User: What chemical problem does a binder face at this site on a VOC family protein from an Actinomycetes bacterium?

Advisor: The site mixes exposed strand backbone, which needs hydrogen-bond partners, with hydrophobic and charged side chains. A binder has to cover the greasy parts without stranding the polar ones. All structures and binding changes here are computed, and none is confirmed by measurement.

User: The target sequence is: MASFWAAALAFELDPDSDGTGAYVADPSKRTHGLYFQAVPEPKVVKNRVHLDLRPITSMEEDVARLRELGATELRFVDEGSCWTVMADPEGDEFCVLRGVAEGAKRDRSGVDSVVLDCGDPFRVAAFWIDALAYRELERSDVGIEIVGPQDGDPMLSFVTVPEPKTVKNRIHLDVRPTGSMAAEVDRVTRLDATVRGFIEVDGSFWTQMRDPEGNEFCVLRGPEDGWVPGEVLA

The starting design, a 75-residue minibinder, is: MDLIDLIDELLKQGFRAFRLKNKKTGKLANVQFNPEEYYTKEEIESFPGFDFDDYEIVEKLKPKDFKAYPYEKRK

This is the structural model for those sequences.
Amino acid sequence: MASFWAAALAFELDPDSDGTGAYVADPSKRTHGLYFQAVPEPKVVKNRVHLDLRPITSMEEDVARLRELGATELRFVDEGSCWTVMADPEGDEFCVLRGVAEGAKRDRSGVDSVVLDCGDPFRVAAFWIDALAYRELERSDVGIEIVGPQDGDPMLSFVTVPEPKTVKNRIHLDVRPTGSMAAEVDRVTRLDATVRGFIEVDGSFWTQMRDPEGNEFCVLRGPEDGWVPGEVLA
Amino acid sequence: MDLIDLIDELLKQGFRAFRLKNKKTGKLANVQFNPEEYYTKEEIESFPGFDFDDYEIVEKLKPKDFKAYPYEKRK
């Protein structure tokens, strides 16, 4: 299952992983900020998260490719913009957008955005804007999109949903601080995140957090904790 | 008894820090739960960033003894 997302996004699996997870963004290109990874199915995170994918060429070609990898096409949506809703092999939905070659709004392919389904998307977005130094890109009656300052920062999209679903998702959010984990935990706690726990294994450590709406994320070691760019993590 | 069942019971008794040993690899882990939080069994099982499979508890602590733990340690 983790190999589906690695193949779908053309990223390598974490070489230290025994196949238990995969990064869905290239961690070798950045030294801090937001990362996300696909985690094994039995131990999913409690977030209501899906991905919007932007193909290099066309929606139709990428849908066909993803079907060959094991995804199922669910429906086509045309509401001024168009996209295809698909299910991964475990039934979790994601979206395939119009491809770059088709005149897409953005000319970057890959993960266009990480979408969080929220009760109050504006409150959650305000937290992540301050936590990540992101900025508001676009707002509507039902949601808000925010973008990061660095090349390769994933866009976050926060969308109102009418009813809570069973929270099963395989996308885990990680924050790499610029300094130390302890300082970053203190900072985001003042922004109304809560600490859920602390894990240490063989000198590597991280703190588990929830954002103001209960979305789970981890704060990782930073450079002041001995983290080195390109070092493989537990 | 399943490790998750055991941790659930120990949290109810006020324990919040666990030293774990992987039965297959011998790898040691320290896991700490926030003393001010409540955890359902499902939340323990899906604890982000850690996989409890193949671990066993070798030490457990209540919050009053936490001074030797977590991210507050310095190099």

The first step changes the binder's K to H at position 27 and F to N at 33. Is binding diminished?

Advisor: Yes, it is predicted to be greatly diminished. Both positions lie in the binder's second strand, where K27 rests against target V201 and D202 and F33 only grazes target R196 and G197. The variant cannot be placed reliably, so contacts cannot explain the loss. The starting design remains the running best.

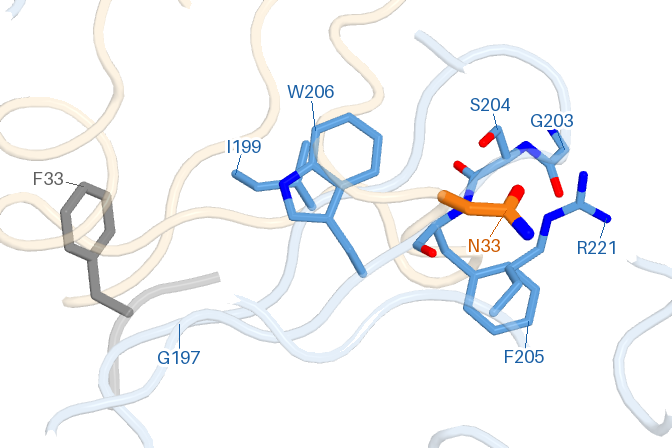
F to N at 33, laid onto the earlier pose near target G197, I199 and W206, with the old side chain gray, the new one orange and target residues blue. Only one of the repeated predictions is pictured each time, with dashes for its possible hydrogen bonds; a bond that most other predictions lack is treated as absent in the text.

User: Good or bad for binding: Y to P at position 39 with F to Y at 50?

Advisor: Bad, by prediction, so neither is kept. In the binder's loops, Y39 lies against target R196 and hydrogen-bonds to its backbone, while F50 covers target I199 and V201. Proline hardly reaches R196, Y50 has no lasting contact, and the pose shifts. A hydroxyl may suit that hydrophobic patch poorly, but either edit could be responsible.

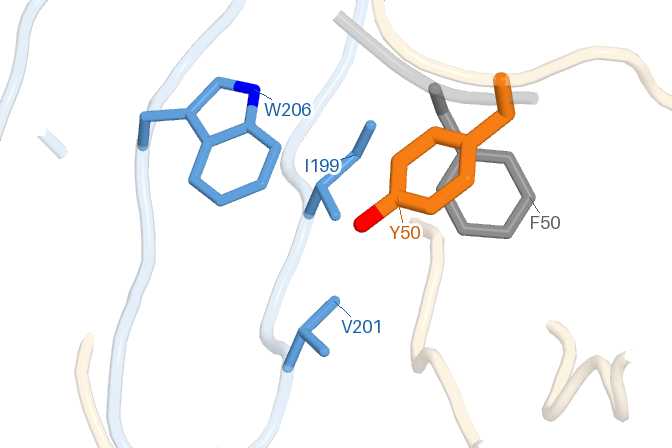
F to Y at 50, with target I199, V201 and W206.

User: Do Y to W at position 39 and K to A at 75 bring a gain in affinity?

Advisor: Yes, predicted affinity improves, and this becomes the running best. W39 gives up the hydrogen bond but still lies against target R196, which binder E37 now also leans on. A broad aromatic face suits arginine's flat, charged end. Position 75 stays off the target, so tryptophan is the likelier cause, though it is not isolated.

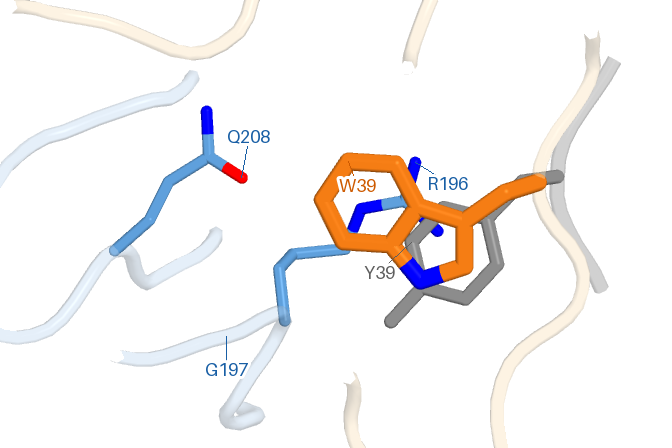
Y to W at 39, with target R196, G197 and Q208.

User: Do N to G at position 34, F to S at 47, F to H at 50 and Y to N at 69 weaken binding?

Advisor: Yes, severely in the prediction, and all are dropped. Binder N34 loses its hydrogen bonds to target V195 and R196. F47 no longer covers target G197 through I199, the serine bonding to Q208 through its backbone instead. H50 merely brushes target I199, N69 trades target V185 and V195 for F198, and the pose moves. Losing so much hydrophobic cover and hydrogen bonding together probably accounts for it.

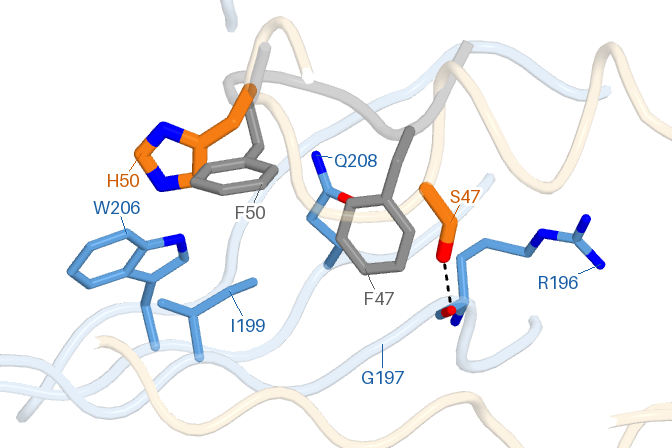
F to S at 47 and F to H at 50, with the old binder laid onto the new pose by target G197, I199 and Q208.

User: With V to I at position 31 and E to T at 37, is the variant better, worse or the same as the running best?

Advisor: About the same, as modelled, so neither carries forward. In the binder's strand, isoleucine meets target I199 just as valine does. T37 forfeits the salt bridge to target R196, which suggests that this bridge is dispensable here.

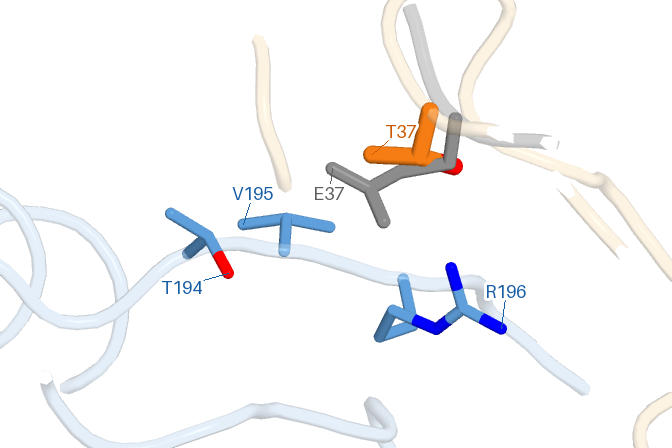
E to T at 37, with target T194, V195 and R196.

User: Is binding diminished by K to F at position 27, Y to F at 38, Y to H at 69 and P to G at 70?

Advisor: Yes, predicted binding is diminished, and the running best stands. F27 still touches target D202, but F38 loses a backbone hydrogen bond to target R196. The binder's Y69 and P70 cover target A182, V185, V195 and F198, whereas histidine and glycine only skim that region. The lost cover plausibly contributes.

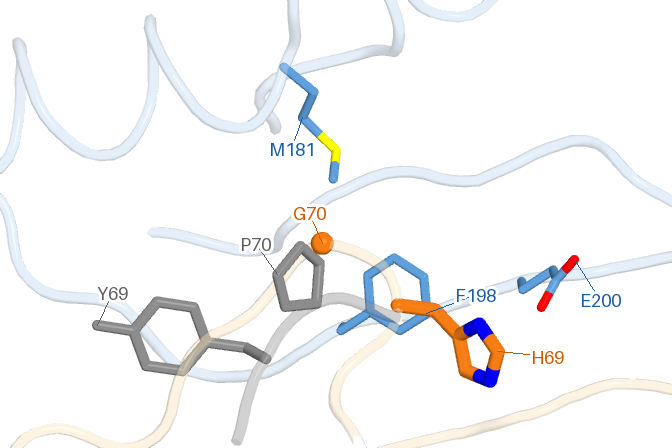
Y to H at 69 and P to G at 70, with the old binder laid onto the new pose by target M181, F198 and E200.

User: Good or bad: N to S at position 30, E to D at 45, G to Y at 49 and F to I at 50?

Advisor: Good, the prediction says, and all four enter the running best. Where glycine offers almost nothing, Y49 reaches target H172, W206 and A234 and hydrogen-bonds to D174. In the binder's second helix, D45 turns a glancing contact with target K43 into a salt bridge. I50 keeps target I199 and V201 covered and adds a backbone bond to K43. S30 loses a side-chain bond to target E200 but retains the backbone pairing. The pose shifts too, so the credit belongs to the set.

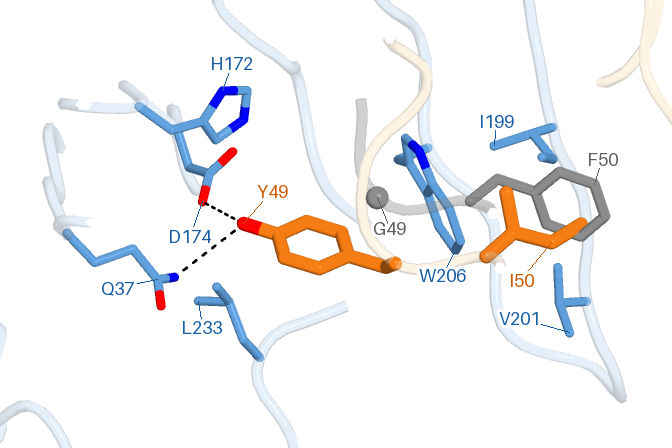
G to Y at 49 and F to I at 50, with target H172, D174, I199, V201 and W206.

User: Do E to W at position 43 and S to W at 46 raise affinity?

Advisor: No, they reduce predicted affinity and are discarded. In the binder's second helix, E43 forms salt bridges with target R196 and R210, and S46 hydrogen-bonds to target Q208. The tryptophans replace these with contacts around target K168, and the pose changes. Bulk seems a poor exchange for matched polar partners.

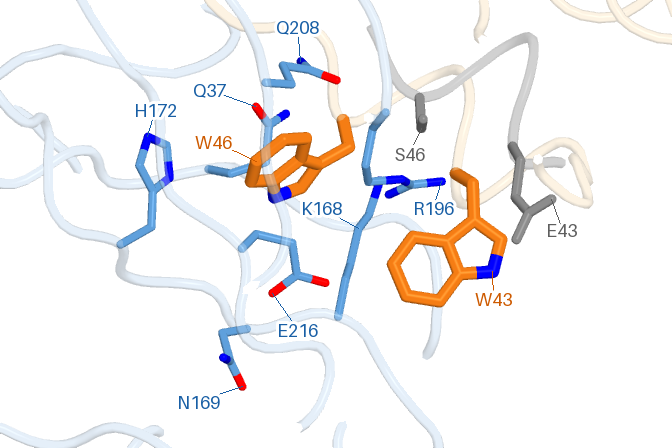
S to W at 46 and E to W at 43, with target K168, R196, Q208 and E216.

User: Do K to N at position 27 and R to K at 74 weaken binding?

Advisor: No, predicted binding looks essentially unaffected, and the running best is unchanged. N27 swaps a salt bridge with target D202 for a hydrogen bond. Near the binder's end, K74 loses arginine's bridge to target D186. Neither charge pair appears essential, perhaps because water competes for exposed charges.

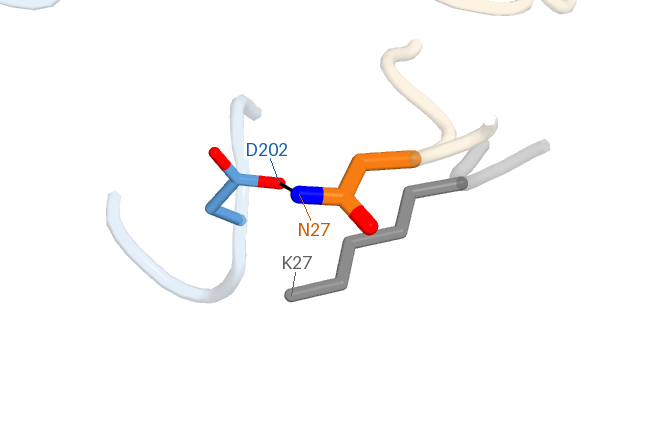
K to N at 27, with target D202.

User: Better, worse or the same: S to P at position 46, F to L at 52, Y to F at 69 and E to K at 72?

Advisor: Worse in the prediction, so none is kept. P46 bonds to target Q208 through its backbone, having lost serine's hydroxyl. F69 keeps target F198 and adds V195, while L52 and K72 are off the interface. Binder F47 loses touch with target G197. Proline may strain the helix, but the contacts identify no clear cause.

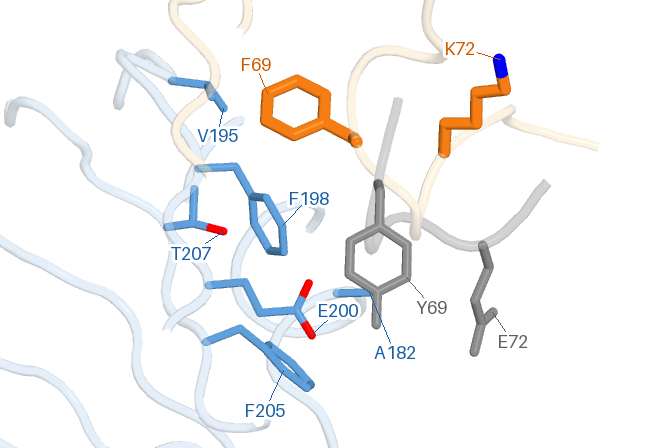
Y to F at 69 and E to K at 72, with target V195, F198 and E200.

User: Is binding diminished by E to L at position 42 and D to P at 45?

Advisor: Yes, it is expected to fall, and both are dropped. L42 gains only a faint contact with target E41. P45 sits against target P40 in a shifted pose, without aspartate's salt bridge to target K43. Proline also lacks the backbone NH that helices rely on, so both charge and shape may suffer.

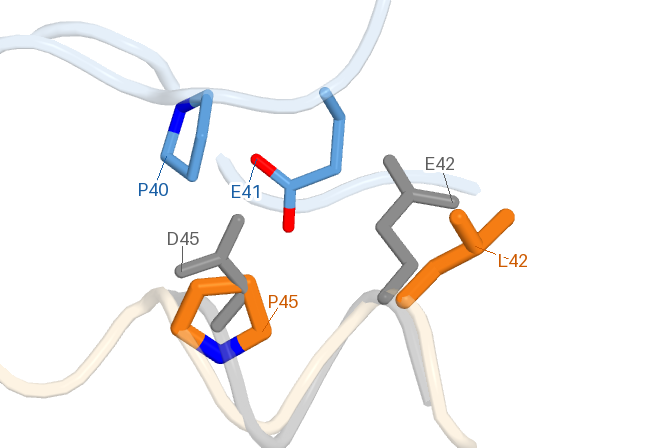
D to P at 45 and E to L at 42, with the old binder laid onto the new pose by target P40 and E41.

User: Good or bad: F to Y at position 47 with Y to F at 55?

Advisor: Bad, as computed, and the running best holds. Y47 keeps target I199 but exchanges G197 for Q208, possibly because the hydroxyl fits poorly against the target's strand. In the binder's third strand, F55 loses a marginal contact with target V201, so it may share the blame.

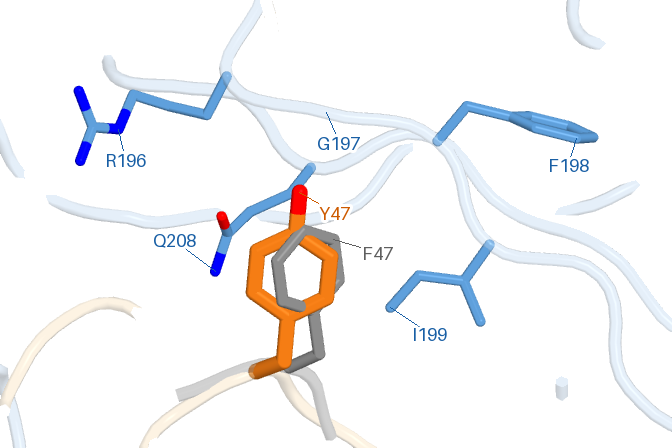
F to Y at 47, with target G197, I199 and Q208.

User: Do E to D at position 42 and Y to W at 49 improve affinity?

Advisor: No, predicted affinity is about unchanged, and neither is adopted. D42 only grazes target V44. W49 stays on target W206 and reaches Y23, Q37 and L233, but gives up H172 and the hydrogen bond to D174. Broader contact may offset those losses.

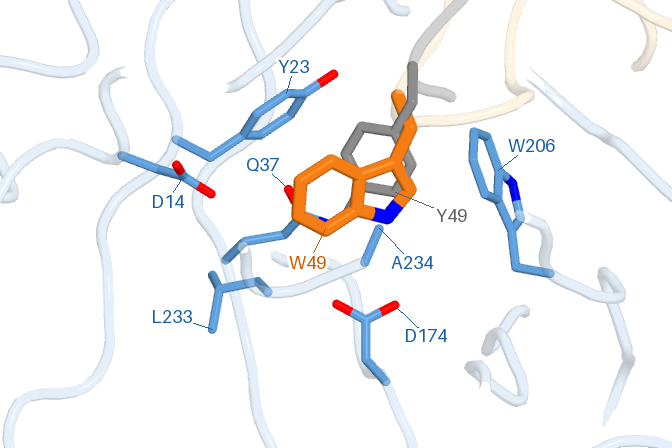
Y to W at 49, with target Y23, Q37, D174, W206 and L233.

User: Do W to F at position 39 and Y to N at 71 weaken binding?

Advisor: No, they are predicted to strengthen it, and both join the running best. F39 lies against target R196 as tryptophan does, while N71 sheds slight contacts with target V185 and V195. Binder E37 now meets target T194, and P48 gains a backbone bond to target W206. Smaller side chains may let the loops settle, though the contacts leave the cause open.

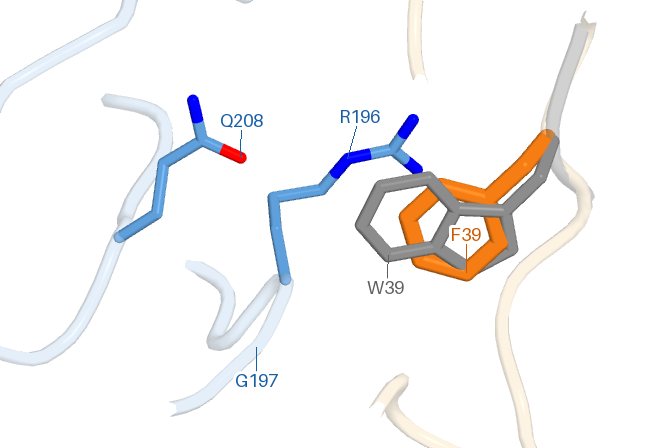
W to F at 39, with target R196, G197 and Q208.

User: Better, worse or the same: S to V at position 30, Q to V at 32, Y to I at 69 and P to T at 70?

Advisor: Much worse by prediction, so all are rejected. Both valines preserve the backbone pairing with target E200 and F198. However, Y69 covers target M181, F198 and F205, and P70 covers A182 and V185, and neither replacement holds any steady contact. Uncovering that hydrophobic patch is the likeliest explanation.

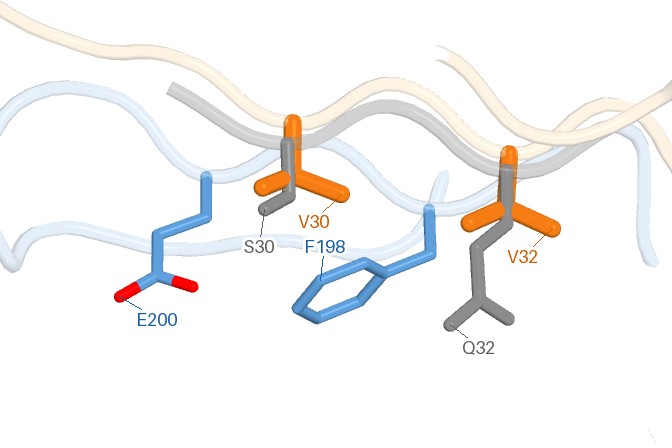
Q to V at 32 and S to V at 30, with target F198 and E200.

User: Is binding diminished by D to Y at position 45 and Y to K at 49?

Advisor: Yes, predicted binding is diminished, and neither stays. Y45 loses both the salt bridge and the backbone bond to target K43. K49 pairs with target D174 and still touches W206, but leaves H172 and L233. The new charge pair apparently cannot repay the combined losses.

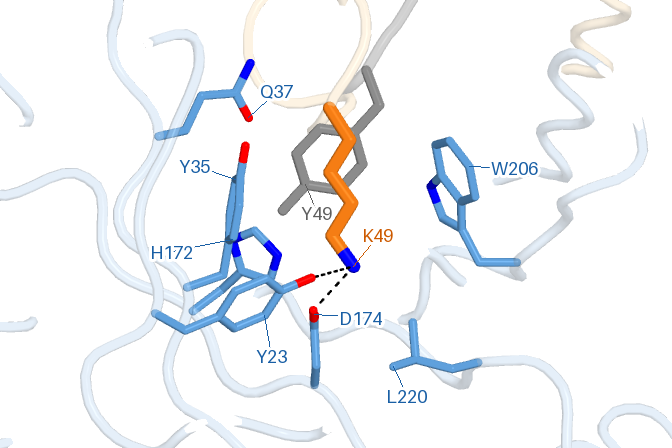
Y to K at 49, with target Y35, H172, D174 and W206.

User: Which design is best overall?

Advisor: The one from step 14, which has a confidently modelled interface and is predicted to bind far better than the start. It carries S30, F39, D45, Y49, I50, N71 and A75.

Its sequence is: MDLIDLIDELLKQGFRAFRLKNKKTGKLASVQFNPEEYFTKEEIDSFPYIDFDDYEIVEKLKPKDFKAYPNEKRA

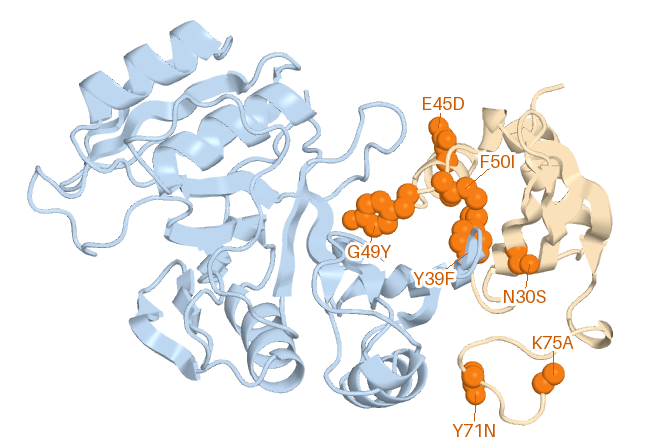
The final complex, with the target pale blue, the binder pale orange and side chains that differ from the start as orange spheres.

User: What does this target want from a binder?

Advisor: The predictions favor a strand whose backbone at positions 30 and 32 pairs with target E200 and F198, continued by N34 bonding to target V195 and R196. Around that arginine, they favor an aromatic ring at binder position 39 and an acid at 43, with another acid at 45 facing target K43.

Hydrophobic cover comes from binder positions 31, 47 and 50 over target I199, with phenylalanine favored at 47 and isoleucine or phenylalanine at 50. A large aromatic at 49 suits target W206, and binder Y69 and P70 cover the patch around target F198 and V185. The salt bridges from binder positions 27, 37 and 74 look more negotiable.

The predictions discourage prolines at binder positions 39, 45 and 46, paired tryptophans at 43 and 46, polar groups at 47 and 50, and replacing the rings at 69 and 70. Every step combines edits, so each single-position preference remains an inference.